The target is protein MIX23 from Strongyloididae.

Target sequence: MSSVPVNCLDFQSFENALEKLRKNDDKVIFRLNCEIPTKSFSMKNNDVSSICSQIENEFKKLQQERYNIIERCLDENKKMYNDLSSKDSSNYELKNILNRIRLIKREKSVEEVIESQTQKLMSERCKKELYK

Starting nanobody, numbered sequentially along the chain: QVQLVESGGGLVQSGDSLRLSCTASGRSISTALVGWYRQAPGKRRELVADINSRGRPNYADSVKGRFTISRDNTKDTVYLQMNSLKPEDTAVYYCNADDWLEGEEYWGKGTQVTVSS

The predicted pose of the binder on its target:
């Protein structure tokens, strides 16, 4: 069981869970800053490489957890839309589900930006410092 | 990518009728929830009527009994028949198509309806 408890049919519940999970990146960034000082020539290449590998793996695990919740909630809302549509539910309910799907897709786009920013951070902190 | 084109707007007198058409190109809207929204100067855009993929209509209270929404999926077109028009119906009317299966929410450019007293 890898999921954070979330009610996918309540956007506030989804948004709150995703926000909490995204804040876990701050702990990993703090660890990066503490373990790989920006101006230290006293660290060995093997030590930096090992720490950077661990930190990259931590980011990947956190990113995968957020991606899994986003995809699950998209799937649940799409299934709900199809189910209610087949039952002749009101157009208001259908529109609310469509709006929620659109909001979740927007959060997926935000996640892609976060992933790109993290890749840039790791490139700047781990590769350049190793060769200087 | 869906492009929506509205037509049928114009200047009419109170009590007249107009029929708006919204025609899609690029992709079918047969599975979409399609709606007409309107926006008068200085007001927020409001739902006028929508129709789901199974043909179930829904109307704002202000237009019930006067307006009829319908769809013709063979032409990828949704119609809004507007009868007994009032000056309060004056607005830009926008077509909206919303279908998570085929893409995002789409809006047309709008067509002006002006009802003089």
């Amino acid at each position: 069981m890898s999921s954070v408890p979330v009610n996918c049919l309540d956007f506030q519940s989804f948004e709150n869970a995703l926000e909490k999970l995204r804040k876990n990146d701050d702990k990993v960034i703090f660890r990066l800053n503490c373990e790989i000082p920006t101006k230290s020539f006293s660290m060995k290449n093997n030590d930096v490489s090992s720490i950077c590998s661990q930190i990259e793996n931590e980011f990947k695990k956190l990113q995968q957890e957020r991606y899994n919740i986003i995809e699950r909630c998209l799937d649940e809302n799409k299934k709900m839309y199809n189910d209610l549509s087949s039952k002749d539910s009101s157009n208001y309910e259908l529109k609310n589900i469509l709006n929620r799907i659109r909001l979740i897709k927007r959060e997926k786009s935000v996640e892609e930006v976060i992933e790109s920013q993290t890749q840039k951070l790791m490139s700047e902190r781990c590769k350049k410092e190793l060769y200087k | 990518q869906v492009q929506l084109v509205e037509s049928g707007g114009g200047l009419v007198q109170s009590g007249d009728s107009l029929r708006l058409s919204c025609t899609a190109s690029g992709r079918s809207i047969s599975t979409a929830l399609v709606g007409w929204y309107r926006q008068a100067p200085g007001k927020r855009r409001e739902l006028v009527a929508d129709i789901n993929s199974r043909g179930r209509p829904n109307y704002a209270d202000s237009v019930k009994g006067r307006f009829t929404i319908s769809r013709d999926n063979t032409k990828d077109t949704v119609y809004l028949q507007m009868n007994s028009l009032k000056p309060e119906d004056t607005a830009v009317y926008y077509c909206n198509a919303d279908d998570w299966l085929e893409g995002e929410e789409y809006w047309g450019k709008g067509t002006q309806v002006t009802v003089s007293s």

Every structure here is a computed model of the complex, and every binding outcome is a prediction from those models rather than a measurement.

The first mutant, Arg54Asn + Asn96Ile + Asp98Asn, gives a large predicted loss against the starting nanobody, which serves as the template. In the template's CDR3, Asn96 hydrogen bonds to target Lys95, and Asp98 forms salt bridges with target Lys95 and Arg102. Arg54 in CDR2 only grazes target Ser85 and Ser86. Isoleucine has no hydrogen-bonding side chain and asparagine has no charge, but the mutant cannot be placed reliably on the target, and no single substitution can be blamed.

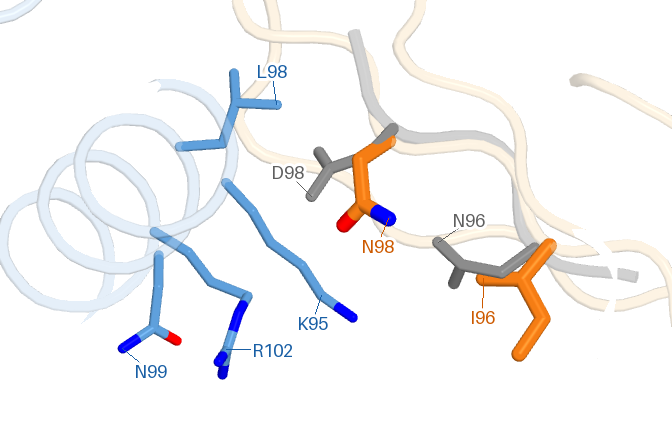
Asp98Asn and Asn96Ile near target Lys95, Leu98 and Arg102, with old side chains gray, new ones orange and target residues blue. Only one of the repeated predictions is pictured each time, with dashes for its possible hydrogen bonds; the discussion ignores those that don't recur across predictions.

Asp50His + Ser53His + Asp98Leu also comes out as a large predicted loss. In CDR2 of the template, Asp50 hydrogen bonds to target Asn91, while Ser53 lightly brushes target Ser85. The mutant removes the carboxylates at 50 and 98, brings in larger side chains throughout, and has no dependable binding mode. Lost polar contacts or crowding could each be responsible.

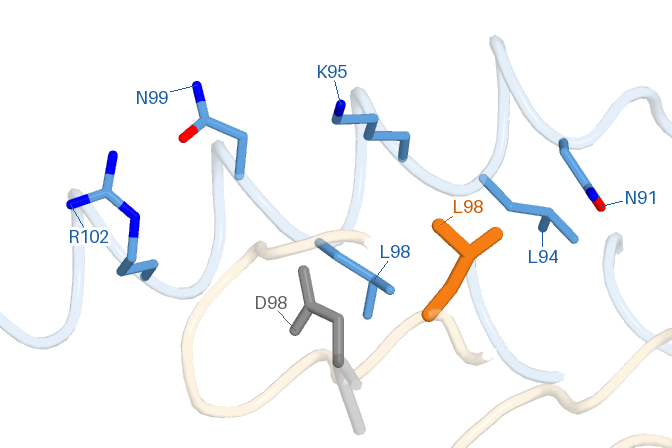
Asp98Leu beside target Lys95, Leu98 and Arg102.

Asn52His on its own produces a large predicted loss. The binder's Asn52 both packs against and hydrogen bonds to target Asn91. Histidine can hydrogen bond too, but its ring is bulkier and presents its polar atoms differently. The model no longer settles on a pose, which suggests that this spot needs a particular geometry.

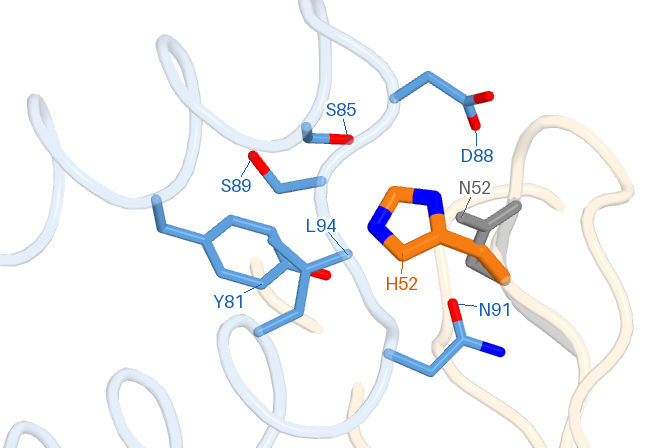
Asn52His superimposed on the template's pose, near target Ser85, Asn91 and Leu94.

With Ile51Gln, predicted binding is essentially unchanged. Either side chain at this CDR2 position has only marginal contact with target Asn91, so the new amide apparently finds nothing useful to do. The template keeps isoleucine.

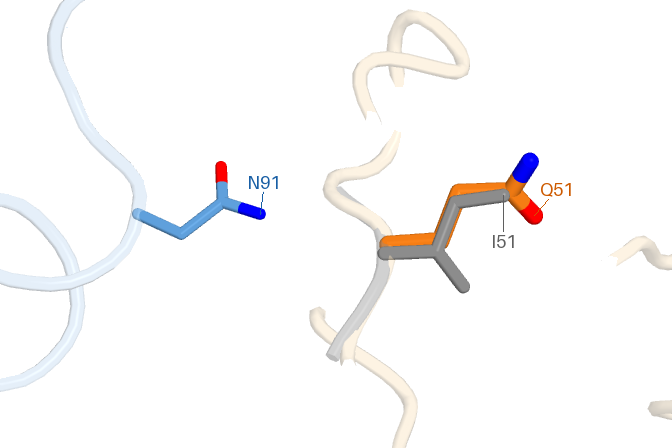
Ile51Gln with target Asn91.

Asp98Tyr leads to a large predicted loss, and the binder's placement becomes uncertain. The template's aspartate lies against target Leu98 while pairing with target Lys95 and Arg102. Tyrosine gives up the charge, but it also puts a big ring where a short side chain sat, so poor fit is a plausible cause.

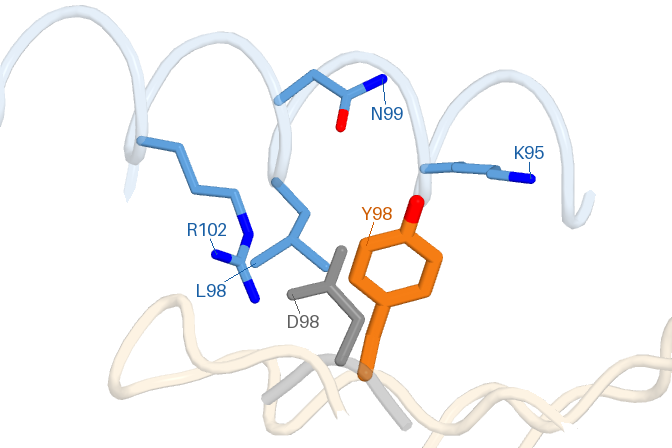
Asp98Tyr among target Lys95, Leu98 and Arg102.

For Leu33Lys, the result is a large predicted loss. Leu33 in CDR1 packs against target Asn91, Lys95 and Leu98. Lysine trades that branched, nonpolar shape for a flexible cation next to the target's own Lys95. No trustworthy pose emerges, probably reflecting both poorer packing and charge repulsion.

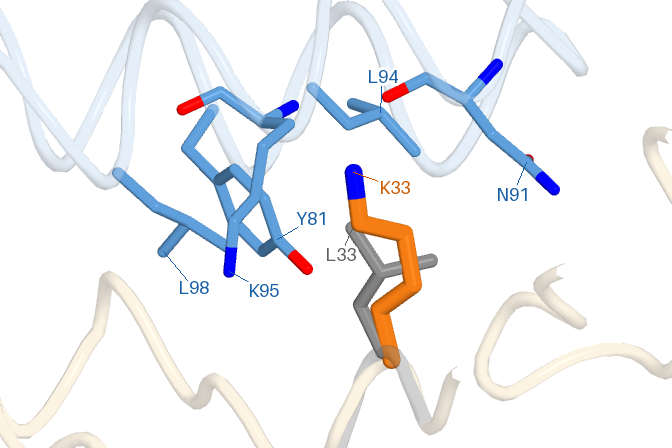
Leu33Lys overlaid on the template's pose, with target Asn91, Lys95 and Leu98.

Leu33Phe + Arg54Tyr + Arg56Leu registers a predicted loss. Phenylalanine keeps position 33 hydrophobic but changes its shape, and tyrosine puts a ring at the lightly engaged position 54. Leucine cannot reproduce the hydrogen bonds that Arg56, in CDR2, donates to the backbone of target Asp88 and Ser89. The modeled complex is too uncertain to separate these effects.

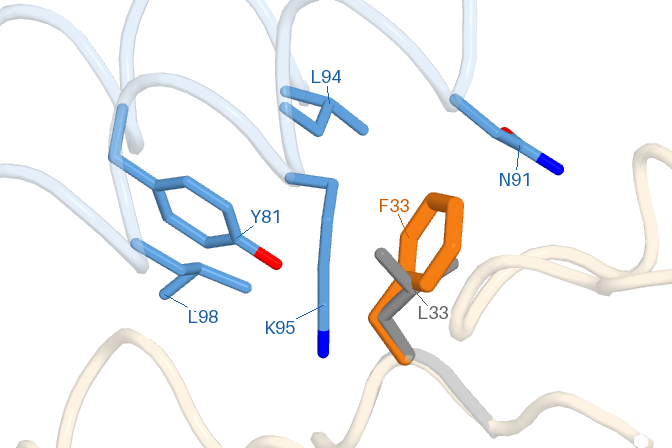
Leu33Phe laid onto the template's pose, near target Asn91, Leu94 and Leu98.

Asn52Thr brings a large predicted loss, again with no well-defined pose. Threonine is polar, but it is shorter than asparagine and branches close to the backbone, so it may not reach target Asn91 in the same way. With both a larger and a smaller polar residue faring badly, the amide's length and shape seem to matter.

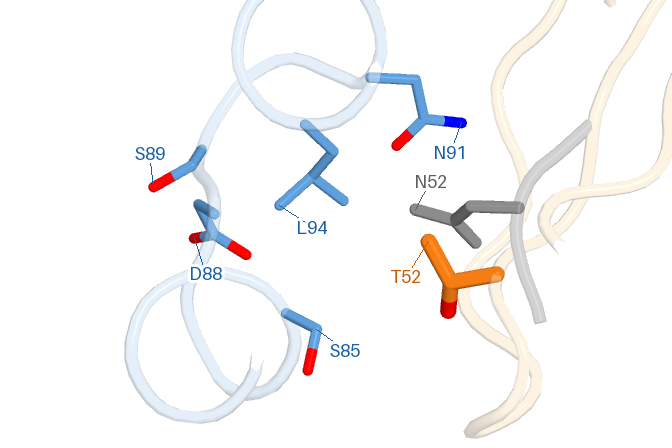
Asn52Thr next to target Ser85, Asn91 and Leu94.

The mutant Thr31Asn + Ala32Tyr + Trp100Phe shows a predicted loss. In the template's CDR1, Thr31 just skims target Tyr81, and Ala32 has no persistent contact. Trp100 in CDR3 spreads across target Lys78, Tyr81, Leu98 and Ile101. Phenylalanine offers less surface and no hydrogen-bond donor, but with an unresolved pose and simultaneous changes in CDR1, its share is unknown.

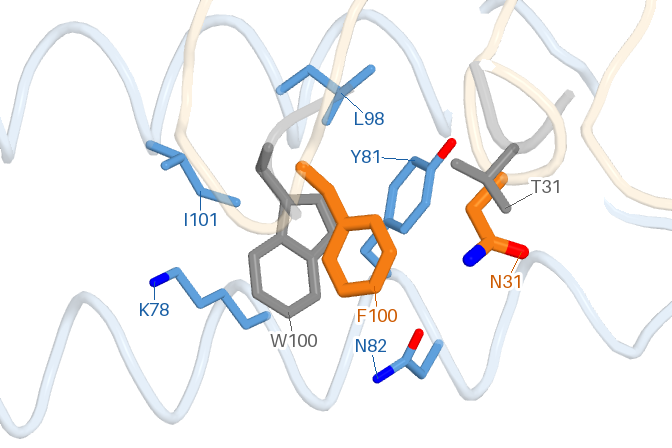
Trp100Phe and Thr31Asn near target Lys78, Tyr81, Leu98 and Ile101.

Arg54Asn + Asp98Gly + Trp100Tyr yields a predicted gain and becomes the template. Asn54 now hydrogen bonds to the backbone of target Ser85. Tyr100 still packs on target Lys78 and Tyr81, but leaves Leu98 and Ile101 to pack against and hydrogen bond with target Asn82. Gly98 gives up the aspartate's salt bridges and is only just in contact with target Leu98.

Other contacts appear as well. The binder's Leu33 reaches target Leu94, and the backbones of its Leu101 and Glu102 hydrogen bond to target Lys78 and Lys105, respectively. Glycine's small size and flexibility may let CDR3 settle differently, though none of these substitutions is tested alone. The salt bridges from position 98 are evidently dispensable in this combination, so lost charge may not be the whole story for the earlier mutants there.

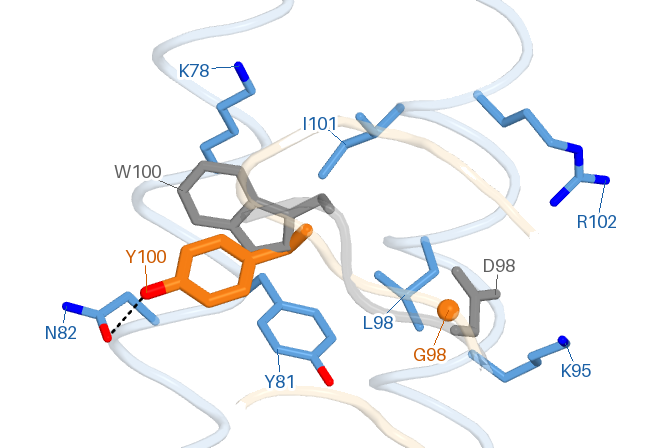
Trp100Tyr and Asp98Gly with target Lys78, Tyr81, Asn82, Lys95 and Arg102.

Against this new template, Asn54Lys + Arg56Met + Tyr100Phe is a large predicted loss. Lys54 drops the hydrogen bond to target Ser85, and Met56 drops those to the backbone of target Asp88 and Ser89. Phe100 keeps the packing and adds target Leu98, but lacks the hydroxyl to bond with target Asn82. The backbone bond from the binder's Leu101 to target Lys78 also disappears. Packing apparently cannot make up for these polar contacts, although their individual weights are unclear.

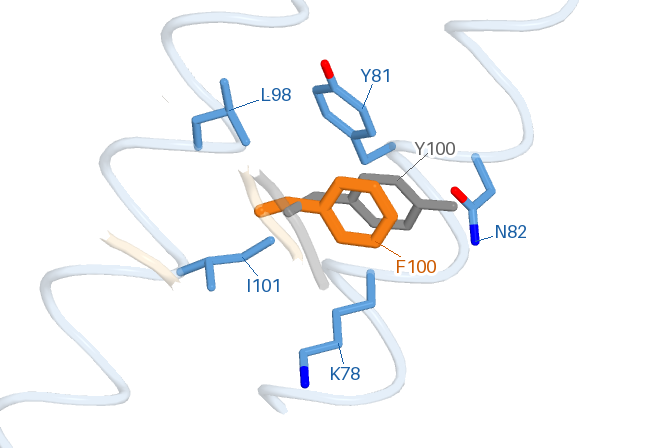
Tyr100Phe beside target Lys78, Tyr81, Asn82 and Leu98.

A predicted loss follows from Arg56Tyr alone. Tyrosine still rests on target Asp88, and its backbone still bonds to target Asn91. What goes missing is arginine's hydrogen bonding to the backbone of target Asp88 and Ser89. That target loop seems to suit a long, flexible, positively charged donor better than a rigid ring.

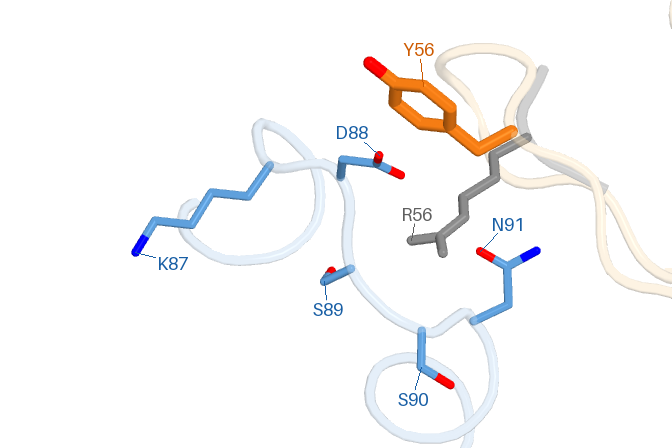
Arg56Tyr at the target loop, with Asp88, Ser89 and Asn91.

Glu104Trp incurs a large predicted loss. In the template, this CDR3 glutamate forms a salt bridge with target Lys105. Tryptophan removes the charge and adds considerable bulk, and either could explain why the model loses a clear binding orientation.

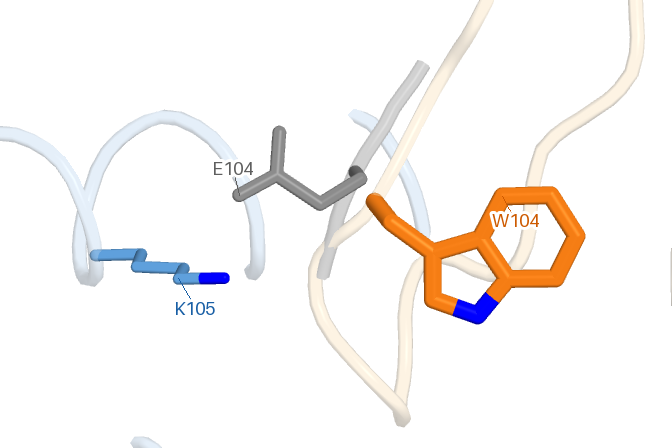
Glu104Trp superimposed on the template's pose, with target Lys105.

Ala32Phe gives a predicted gain and is carried into the template. Neither alanine nor phenylalanine at this CDR1 position makes lasting contact with the target, so direct contacts do not explain the result. A hydrogen bond does appear between the binder's Ser53 and target Ser85. The ring may help by supporting the neighboring loops, but that is an inference.

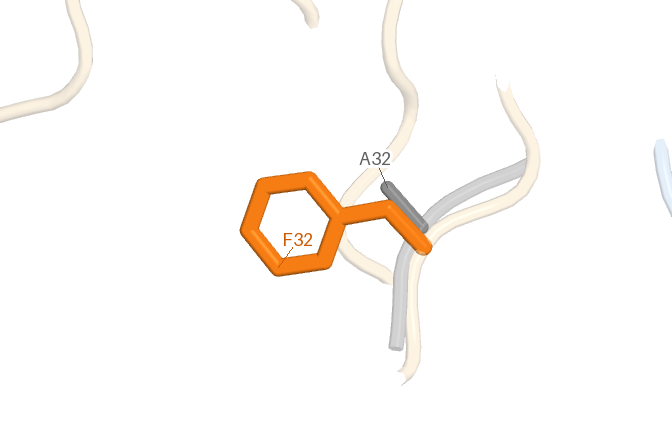
Ala32Phe, with no target residue close enough to be drawn.

Tyr100Leu results in a large predicted loss, with the pose no longer secure. Leucine has neither the flat ring that lies against target Lys78, Tyr81 and Asn82 nor the hydroxyl that bonds to Asn82. Hydrophobicity alone appears insufficient here, and the mutants containing phenylalanine are consistent with a preference for a ring that also carries a polar group.

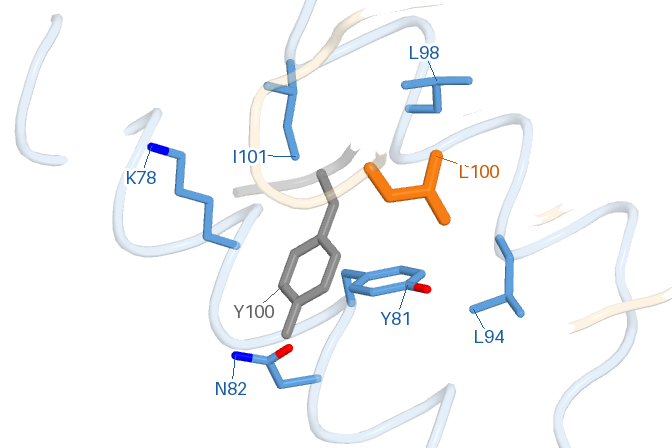
Tyr100Leu near target Lys78, Tyr81 and Asn82.

Arg56Lys leaves predicted binding about level. Lysine preserves the hydrogen bonds to the backbone of target Asp88 and Ser89, keeps the main-chain bond to target Asn91, and forms a salt bridge with Asp88. Set beside the tyrosine result, this suggests that a long cationic donor is what counts. The salt bridge brings no clear benefit, and arginine stays in the template.

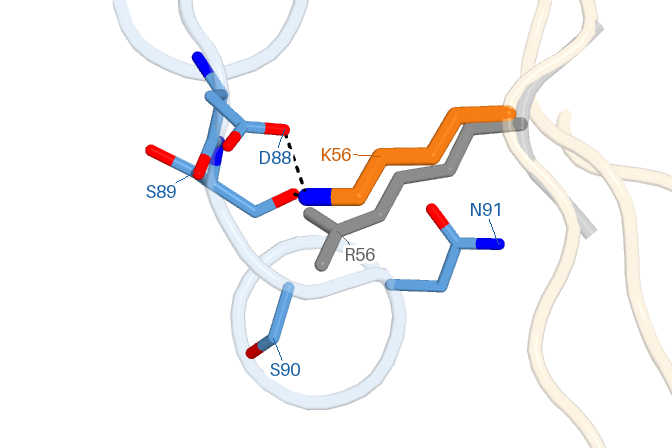
Arg56Lys with target Asp88, Ser89 and Asn91.

Pro57Asp makes no appreciable difference to predicted binding and is not kept. Both residues sit at the fringe of the interface in CDR2, scarcely meeting target Asn91. The binder does lose the Ser53 hydrogen bond to target Ser85, along with the packing of Arg56 on target Asp88 and of Asn58 on target Asn91. These contacts may therefore be minor, which also argues against crediting the Ser53 bond for the Ala32Phe gain.

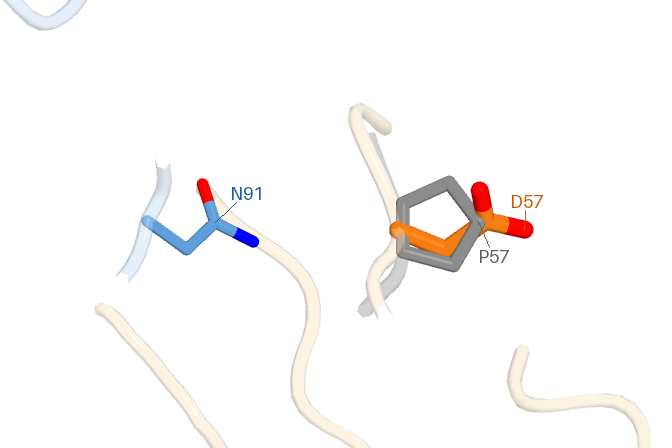
Pro57Asp with target Asn91.

The best design overall is the starting nanobody with Ala32Phe + Arg54Asn + Asp98Gly + Trp100Tyr. It shows a large predicted gain over the start, with moderate confidence in the modeled interface.

Final sequence: QVQLVESGGGLVQSGDSLRLSCTASGRSISTFLVGWYRQAPGKRRELVADINSNGRPNYADSVKGRFTISRDNTKDTVYLQMNSLKPEDTAVYYCNAGDYLEGEEYWGKGTQVTVSS

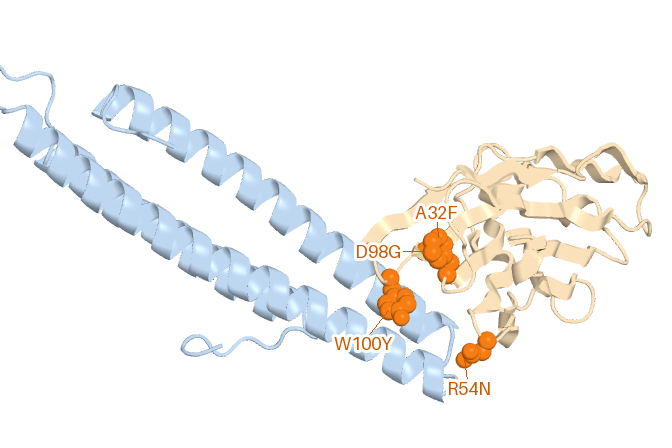
The whole final complex, with the target pale blue, the binder pale orange and the side chains that differ from the start as orange spheres.

For this target, the predictions favor a binder that meets target Asn91 with precisely shaped polar side chains, here Asp50 and Asn52, while Leu33 packs against target Leu94, Lys95 and Leu98. They favor arginine or lysine at binder position 56 to bond with the backbone of target Asp88 and Ser89, and a polar aromatic at 100, with tyrosine lying on target Lys78 and Tyr81 and bonding to Asn82. The target's basic residues are met by acids, with binder Glu104 facing Lys105 and binder Glu105 facing Lys95 and Arg102, although the latter glutamate is never varied.

The models also favor Asn54 and Gly98 as a set with Tyr100, and Phe32 without direct target contact. Binder positions 51 and 57 tolerate the substitutions tried. The predictions argue against a positive charge at 33, replacing the amide at 52, an uncharged residue at 56, bulk at 98, a purely nonpolar side chain at 100, and trading the acid at 104 for a large ring.